# Nanobody recognition of a DRTGG domain

A helical glutamate, with other acidic residues close by, marked one side of the site on this target, a DRTGG domain-containing protein from Bacillota. Beside the helix ran a strand bearing a leucine. All structures and binding outcomes described here came from computation, not measurement.

Target sequence: MTVKEIVSLLHADILHTGAYLDTEINAAFGSDMMSDTLAYADSHTLLLTGLCTLQVLRTVEMLDIPVIVFVRGKIPSEDMLELAAETDTCILQTKMTMFNACGILYQAGLRGGEHHG

Starting nanobody: EVQLVESGGGVVQPGGSLRLSCAASGFTFNNYLMYWYRQAAGIERELIASILPRGVASYVDSVKGRFTISRDNSENTMYLQMNSLRAEDTGLYYCAAYPLDPEDSDDSDTYSYWGQGTLVTVSS

Predicted structure:
């Protein structure tokens, strides 16, 4: 499914457009632990997280993750959004909890990442 | 009450220019991410540009290099300078606002505010 379709499914707000709004996404991973994200996510994986720190942006850059969804209504600081604006990564926000957002995406056909190690 | 009022739309030839304005009231403009969306007939609204409170802008590929979003926080106004207009740029142009300060978001399900739109027609 496209990132635009994911925005609709999650009732998400777009905080940074990036380059991937029309890109097909088939994998998702939900975590607040970036060590697990490094193990299970890649350049084809949408990341769902409630962690609004610069570590998330570093992880996303390292893995070339195309989309971040901040859950539970979490809003990154303006400093984070300014740094993210230099990236191609689409930044979304939803009021949904991690479980509900992941459940909706799974029901729509997305699957979890595979352990890389 | 929050109000967003767009202006500056009109009829222009291909290759021409227009400048849109979005006048905002009823909220602390400096705490809001501002957007321009457009909607062609029979198509869903599409995001075309956004601008952070401190002026950092983002664009979709279809308008990069042709459109410039800006804001004047002292006048509570956002602008869209549109150059090198094409027929596919025809549509209703909406401004929208999203609070970046959690204290500005309301307990209701209303997080984004929308204007009524201003019509841009690019025709020969």
């Amino acid at each position: 499914m496209t990132v635009k379709e994911i925005v609709s499914l999650l009732h998400a707000d777009i905080l940074h457009t990036g380059a991937y709004l029309d890109t097909e996404i088939n994998a998702a991973f939900g975590s607040d632990m970036m060590s697990d994200t490094l193990a299970y996510a890649d350049s084809h994986t949408l990341l769902l997280t409630g962690l609004c720190t610069l570590q998330v942006l570093r992880t996303v850059e390292m893995l070339d993750i195309p989309v971040i969804v901040f859950v539970r209504g979490k809003i990154p600081s303006e400093d984070m959004l300014e740094l993210a604006a230099e990236t191609d990564t689409c930044i979304l926000q939803t009021k949904m909890t991690m479980f509900n957002a992941c459940g909706i995406l799974y029901q729509a056909g997305l699957r979890g990442g595979e352990h890389h190690g | 009450e929050v109000q967003l009022v767009e202006s500056g739309g009109g009829v222009v030839q291909p290759g021409g220019s227009l400048r849109l304005s979005c006048a905002a009231s009823g909220f602390t403009f400096n705490n809001y991410l501002m957007y321009w969306y457009r909607q062609a007939a029979g198509i869903e609204r599409e995001l075309i540009a956004s601008i952070l409170p401190r002026g950092v802008a983002s664009y979709v590929d279809s308008v990069k290099g042709r459109f410039t979003i800006s804001r004047d926080n002292s006048e509570n106004t956002m602008y869209l300078q549109m150059n090198s207009l094409r027929a596919e740029d025809t549509g209703l142009y909406y401004c929208a606002a999203y609070p970046l300060d959690p204290e500005d978001s309301d307990d209701s399900d209303t997080y984004s505010y929308w204007g009524q739109g201003t019509l841009v027609t690019v025709s020969s």

Numbering is sequential along each chain and follows no antibody scheme. In the starting model, binder residues Leu52, Pro53, Arg54 and Val56 lay against the target helix bearing Glu78, while Leu33, Tyr35 and Tyr98 met the target strand around Leu15. Each design was made from the running best and compared with it.

## Arg54Gln/Ser112Gly

Arg54Gln in CDR2, with Ser112Gly in CDR3, ranked far worse and gave no reliable pose. Arg54 had formed salt bridges with the target's Glu78, Asp79 and Glu82, whereas Ser112 only grazed Asp13. Losing the positive charge was the likelier cause, though the changes were not separated.

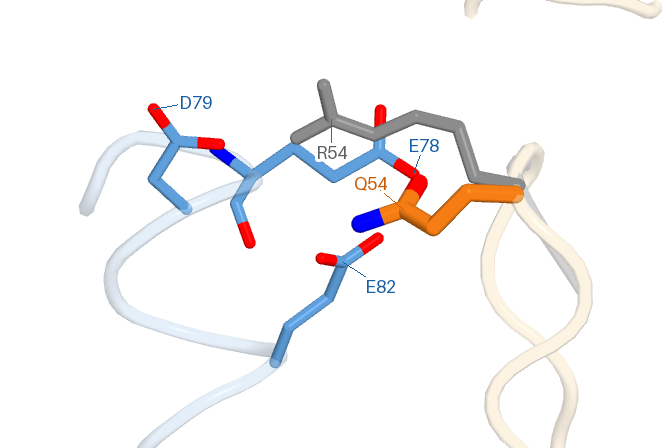
Arg54Gln on the earlier pose, with the old side chain gray, the new one orange and target residues Glu78, Asp79 and Glu82 blue. Each close-up shows one of several predicted models, with close polar atoms joined by dashes; some don't hold up in repeat predictions, and the text doesn't count them.

## Pro53Ala/Tyr98Asp

Pro53Ala in CDR2 and Tyr98Asp in CDR3 were together computed to be highly unfavorable, leaving the pose uncertain. Pro53 had rested on the target's Glu78, and Tyr98 had covered Asp13 and Leu15 while hydrogen-bonding to Gln93. An aspartate would offer less surface and might repel Asp13.

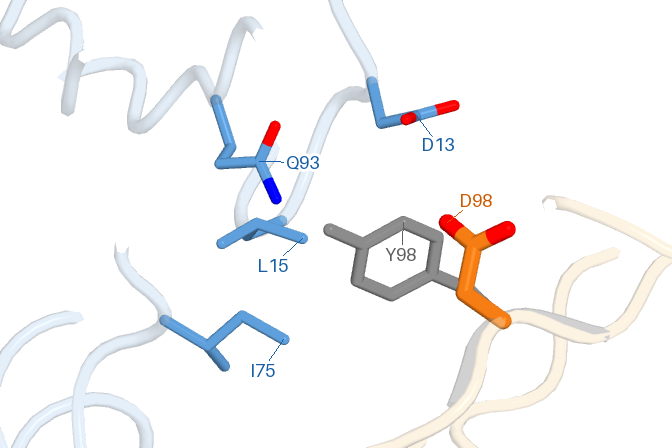
Tyr98Asp on the earlier pose, with target Asp13, Leu15, Ile75 and Gln93.

## Ser112Tyr

Ser112Tyr ranked better and became the running best. Serine had brushed the target's Asp13, and tyrosine found no lasting partner, but the binder's Tyr98 gained a hydrogen bond to Asp13. The benefit may therefore have been indirect.

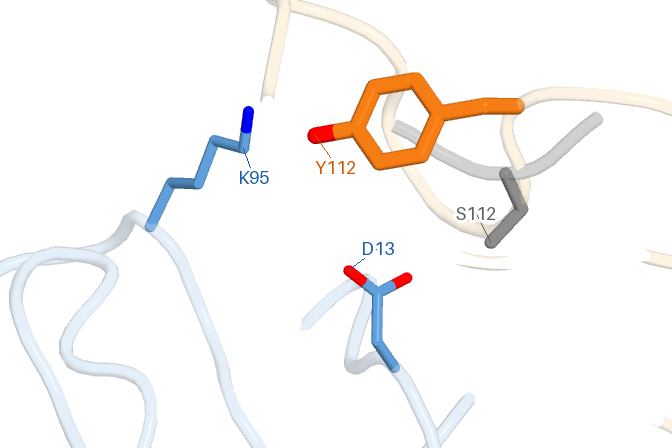
Ser112Tyr with target Asp13 and Lys95.

## Ser105Leu/Tyr112Thr

The CDR3 pair Ser105Leu/Tyr112Thr was predicted to strengthen binding and was carried forward. Neither old residue had held a steady contact. Leu105 now packed against the target's Ile75, a natural hydrophobic match, and Thr112 hydrogen-bonded to Asp13. Tyr98 lost its bond to Asp13, but hydrogen bonds appeared from binder Ser58 to His16 and from the backbones of Asp107 and Tyr111 to Lys95 and Asp13, respectively. Either change could have supplied the gain.

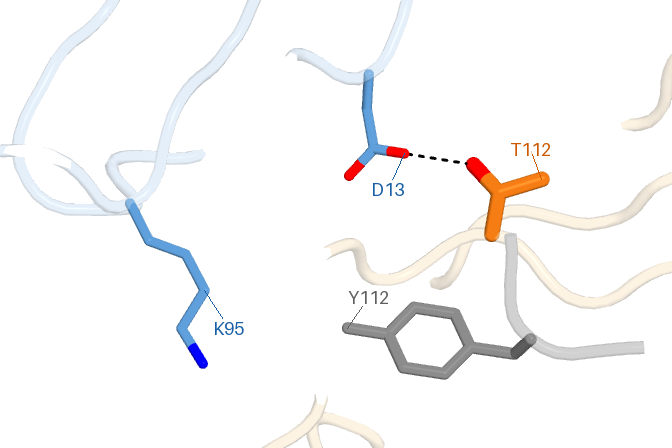
Tyr112Thr with target Asp13 and Lys95.

## Leu33Ile/Leu105Arg

Leu33Ile in CDR1, with Leu105Arg, ranked about level and was not kept. Ile33 still touched the target's Leu15 and also reached Leu81. Arg105 lay against Ile75, presumably through its aliphatic stem, and hydrogen-bonded to the Gly73 backbone. The binder's framework residue Leu47 lost contact with Ile14.

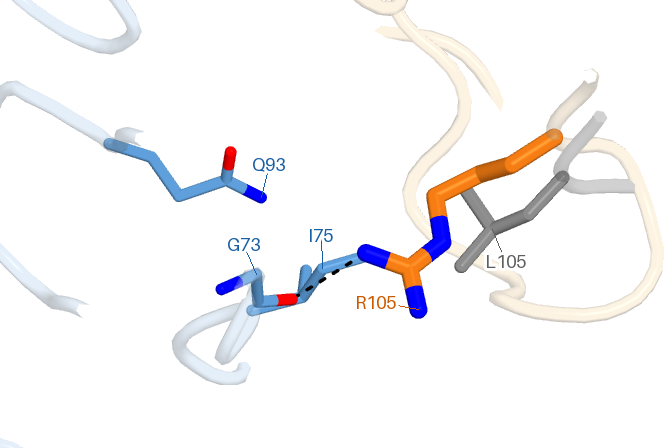
Leu105Arg with target Gly73, Ile75 and Gln93.

## Leu52Asn/Tyr59Ser

In CDR2, Leu52Asn/Tyr59Ser came out far behind in the prediction, with no dependable pose. Leu52 had nestled against the target's Glu78, Leu81 and Glu82, while Tyr59 scarcely reached Thr17. A polar amide was probably a poor substitute for leucine on the helix.

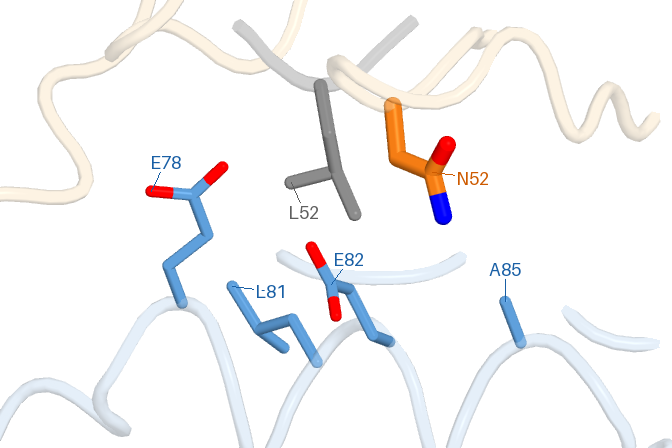
Leu52Asn with target Glu78, Leu81, Glu82 and Ala85.

## Ser108Trp

Ser108Trp in CDR3 was predicted to weaken binding. The serine's backbone had hydrogen-bonded to the target's Lys95, which tryptophan only skimmed. Backbone bonds from binder Asp107 to Lys95 and Tyr111 to Asp13 also disappeared, suggesting that the bulky ring displaced the loop.

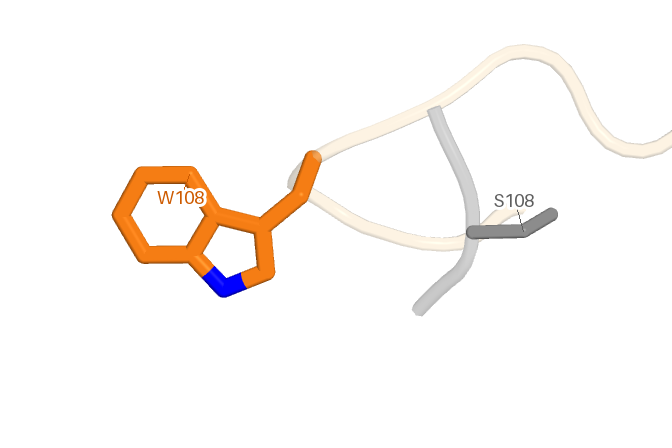
Ser108Trp, with the earlier binder laid onto the new pose.

## Leu33Trp/Arg54Ser

Leu33Trp/Arg54Ser was predicted to be severely damaging, and the binder could not be placed reliably. Tryptophan may have crowded the target's Leu15, where Leu33 had sat, and serine could not replace the salt bridges of Arg54.

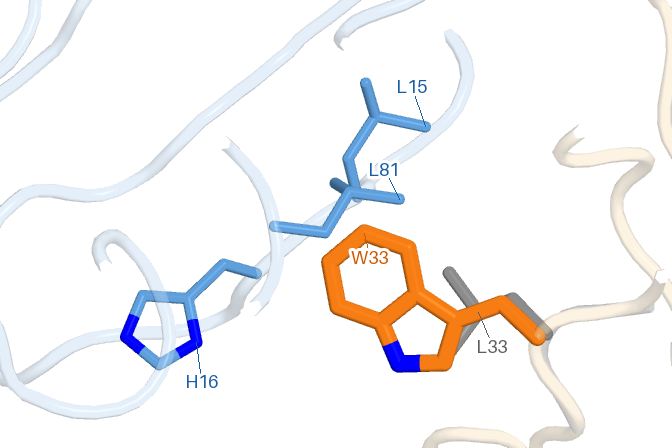
Leu33Trp with target Leu15, His16 and Leu81.

## Pro99Tyr/Leu100Trp

The CDR3 design Pro99Tyr/Leu100Trp ranked far worse and lacked a convincing pose. Both original residues had lightly touched the target's Ile75, and Leu100 also Leu81. Such faint contacts explained little, although large rings might have distorted the loop.

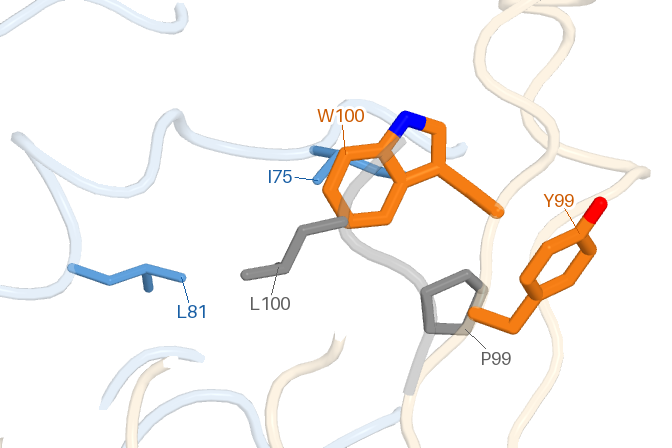
Pro99Tyr/Leu100Trp on the earlier pose, with target Ile75 and Leu81.

## Leu100His/Asp106Glu

Leu100His/Asp106Glu, also in CDR3, was computed to be strongly unfavorable, and its pose was unresolved. Asp106 had only brushed the target's Lys95. Histidine may have suited the nonpolar Ile75 and Leu81 less well than leucine, but its effect was not isolated.

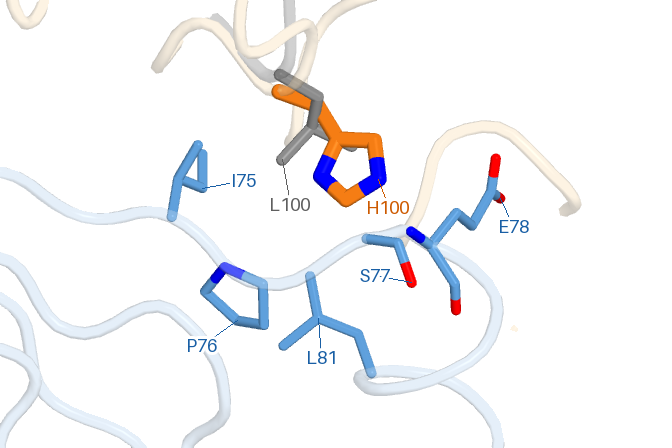
Leu100His with target Ile75, Pro76, Glu78 and Leu81.

## Pro99Glu/Leu100Asp

With Pro99Glu/Leu100Asp, the design fell far behind in the prediction, and no trustworthy pose emerged. Carboxylates replaced nonpolar residues beside the target's Ile75 and Leu81, where shedding water and approaching the acidic helix would plausibly be costly.

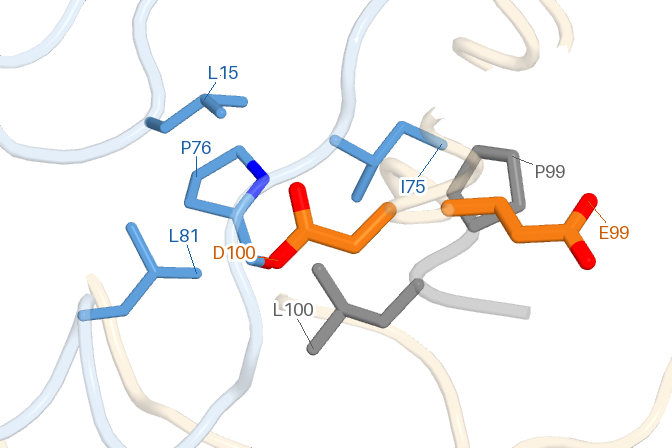
Pro99Glu/Leu100Asp on the earlier pose, with target Leu15, Ile75, Pro76 and Leu81.

## Tyr35Phe/Asp106Asn

Tyr35Phe in CDR1, with Asp106Asn, was predicted to be advantageous and became the running best. Tyr35 had touched the target's Ile14 and hydrogen-bonded to its backbone, whereas Phe35 packed against Leu15. Asn106 turned a glancing contact with Lys95 into a backbone hydrogen bond. Elsewhere, binder Tyr111 reached Ile75, while Leu47 left Ile14 and Ser58 lost its bond to His16. Nonpolar packing and a better seated loop may both have contributed.

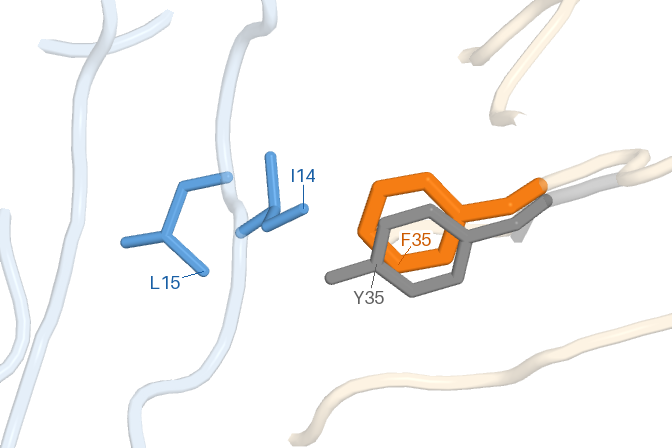
Tyr35Phe with target Ile14 and Leu15.

## Leu52His/Pro102Ile

Combining Leu52His with Pro102Ile in CDR3 ranked far worse and left the binder's placement in doubt. Histidine may have fitted poorly where Leu52 met the target helix. Pro102 had hardly touched the target's Ile75, but could have helped shape its own loop.

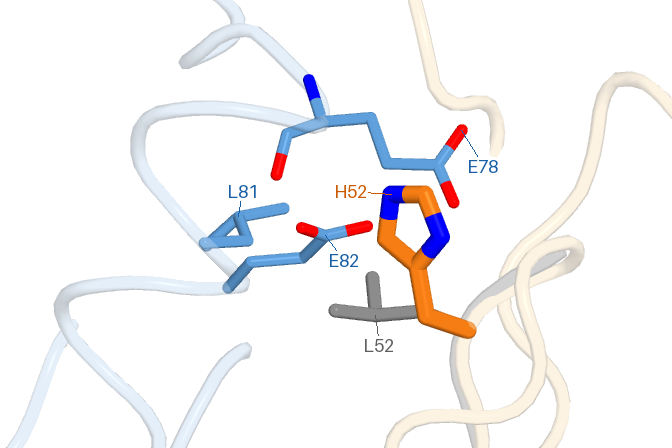
Leu52His on the earlier pose, with target Glu78, Leu81 and Glu82.

## Tyr111Ala

Tyr111Ala in CDR3 was predicted to be tolerated, ranking about the same, and was not carried forward. Packing against the target's Ile75, Gln93 and Lys95 vanished, but the backbone bond to Asp13 survived. New contacts from binder Pro102 to Ile75, and from Asp109 and Thr110 to His11, may have compensated.

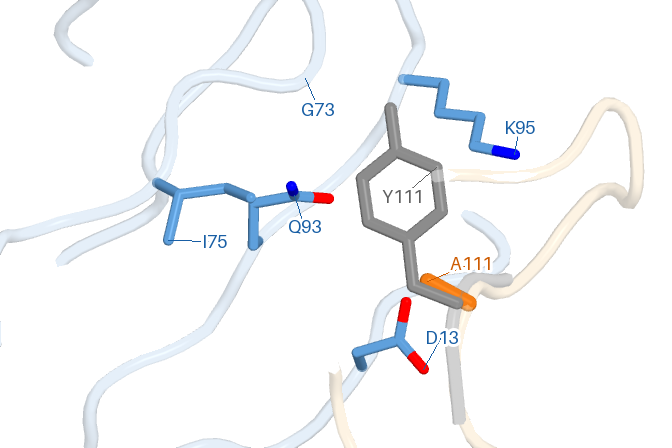
Tyr111Ala with target Asp13, Ile75, Gln93 and Lys95.

## Phe35Leu

Phe35Leu alone was predicted to weaken binding greatly, and no reliable pose remained. Phenylalanine had lain against the target's Leu15. Since leucine is also hydrophobic, the ring's reach or flat shape seemed to matter.

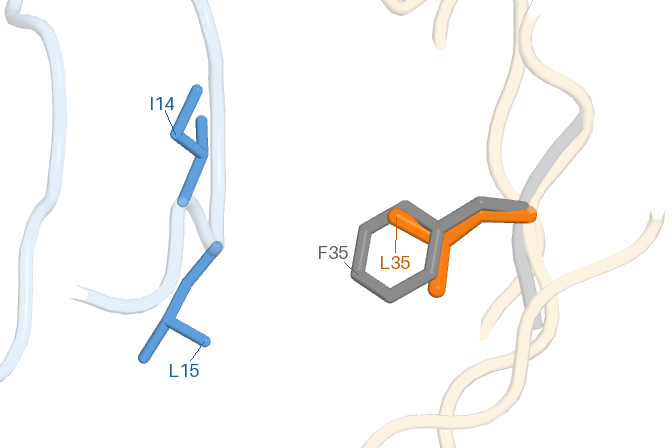
Phe35Leu on the earlier pose, with target Ile14 and Leu15.

## Phe35Asn/Tyr98Ile

Phe35Asn/Tyr98Ile ranked far worse. Asn35 gave up the target's Leu15 and merely grazed Ile14, while Ile98 kept Asp13 and Leu15 but lost the hydrogen bond to Gln93. Binder residues 110 to 112 also shed contacts with Asp13 and Ile75. New packing by Leu47 on Ile14 and Leu100 on Ile75 apparently could not offset these losses.

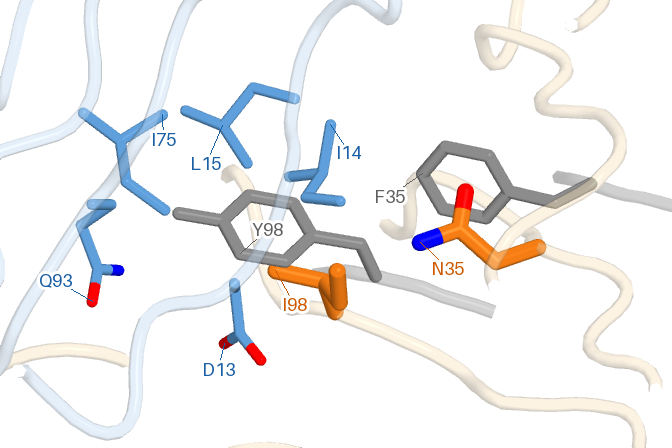
Phe35Asn/Tyr98Ile with target Asp13, Ile14, Leu15 and Gln93.

## Arg54Asn

On its own, Arg54Asn was computed to be highly unfavorable, yielding no credible pose. Short, neutral asparagine could not reproduce the salt bridges to the target's Glu78, Asp79 and Glu82. A need for length and positive charge would also fit the earlier glutamine and serine designs.

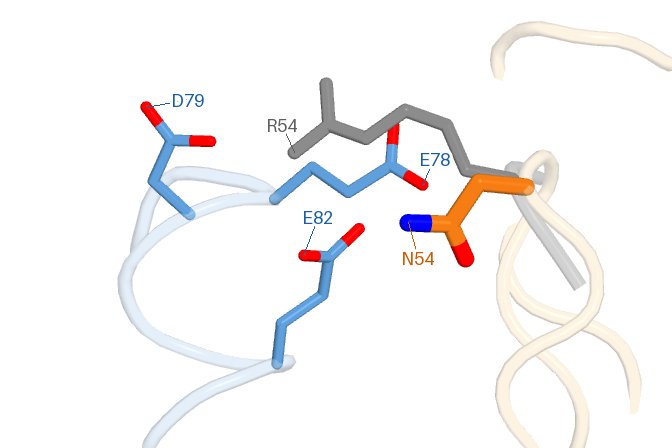
Arg54Asn on the earlier pose, with target Glu78, Asp79 and Glu82.

## Leu52Ile/Pro99Thr

Leu52Ile/Pro99Thr came out far behind in the prediction, without a settled pose. Isoleucine branches nearer the backbone and may have spoiled the fit of Leu52 against the target helix. Alternatively, losing Pro99, which just reached the target's Ile75, may have loosened CDR3.

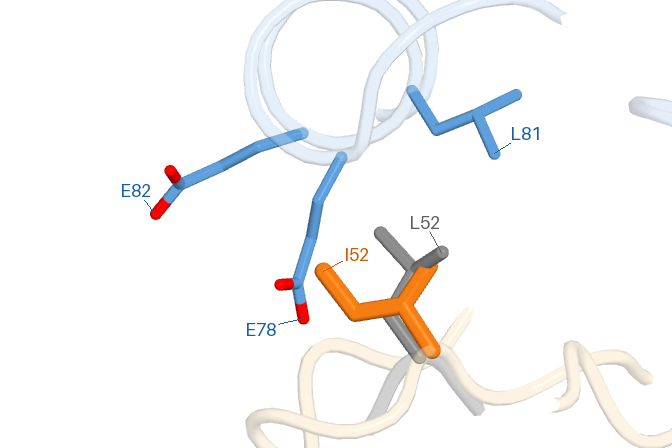
Leu52Ile with target Glu78, Leu81 and Glu82.

## Tyr35Phe/Ser105Leu/Asp106Asn/Ser112Thr

The best design overall carried Tyr35Phe/Ser105Leu/Asp106Asn/Ser112Thr. It ranked far better than the start, and its interface was predicted with confidence.

Final nanobody: EVQLVESGGGVVQPGGSLRLSCAASGFTFNNYLMFWYRQAAGIERELIASILPRGVASYVDSVKGRFTISRDNSENTMYLQMNSLRAEDTGLYYCAAYPLDPEDLNDSDTYTYWGQGTLVTVSS

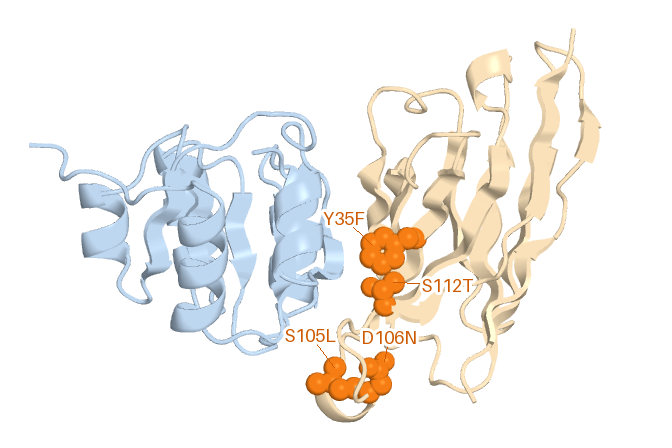
The final complex, with the target pale blue, the binder pale orange and side chains that differ from the start as orange spheres.

## What the target wants from a binder

Against the target's acidic helix, the predictions favored arginine at binder position 54, with leucine at 52 packed beside it, although Leu52 was only replaced alongside other changes. Over the target's Leu15 they favored an aromatic ring at 35, phenylalanine in the best design. Tyrosine at 98 supplied both packing and a hydrogen bond to Gln93.

Further along CDR3, the favored designs placed leucine or arginine at 105 against the target's Ile75 and threonine at 112 beside Asp13. Asn106 and a small Ser108 offered backbone hydrogen bonds to Lys95, while the ring of Tyr111 appeared dispensable despite its contacts.

The predictions argued against a shorter, neutral residue at 54, a nonaromatic one at 35 and tryptophan at 108. Every design that replaced Pro99 or Leu100 also ranked far worse, always with paired changes, so light contact with the target did not mark a position as safe to change.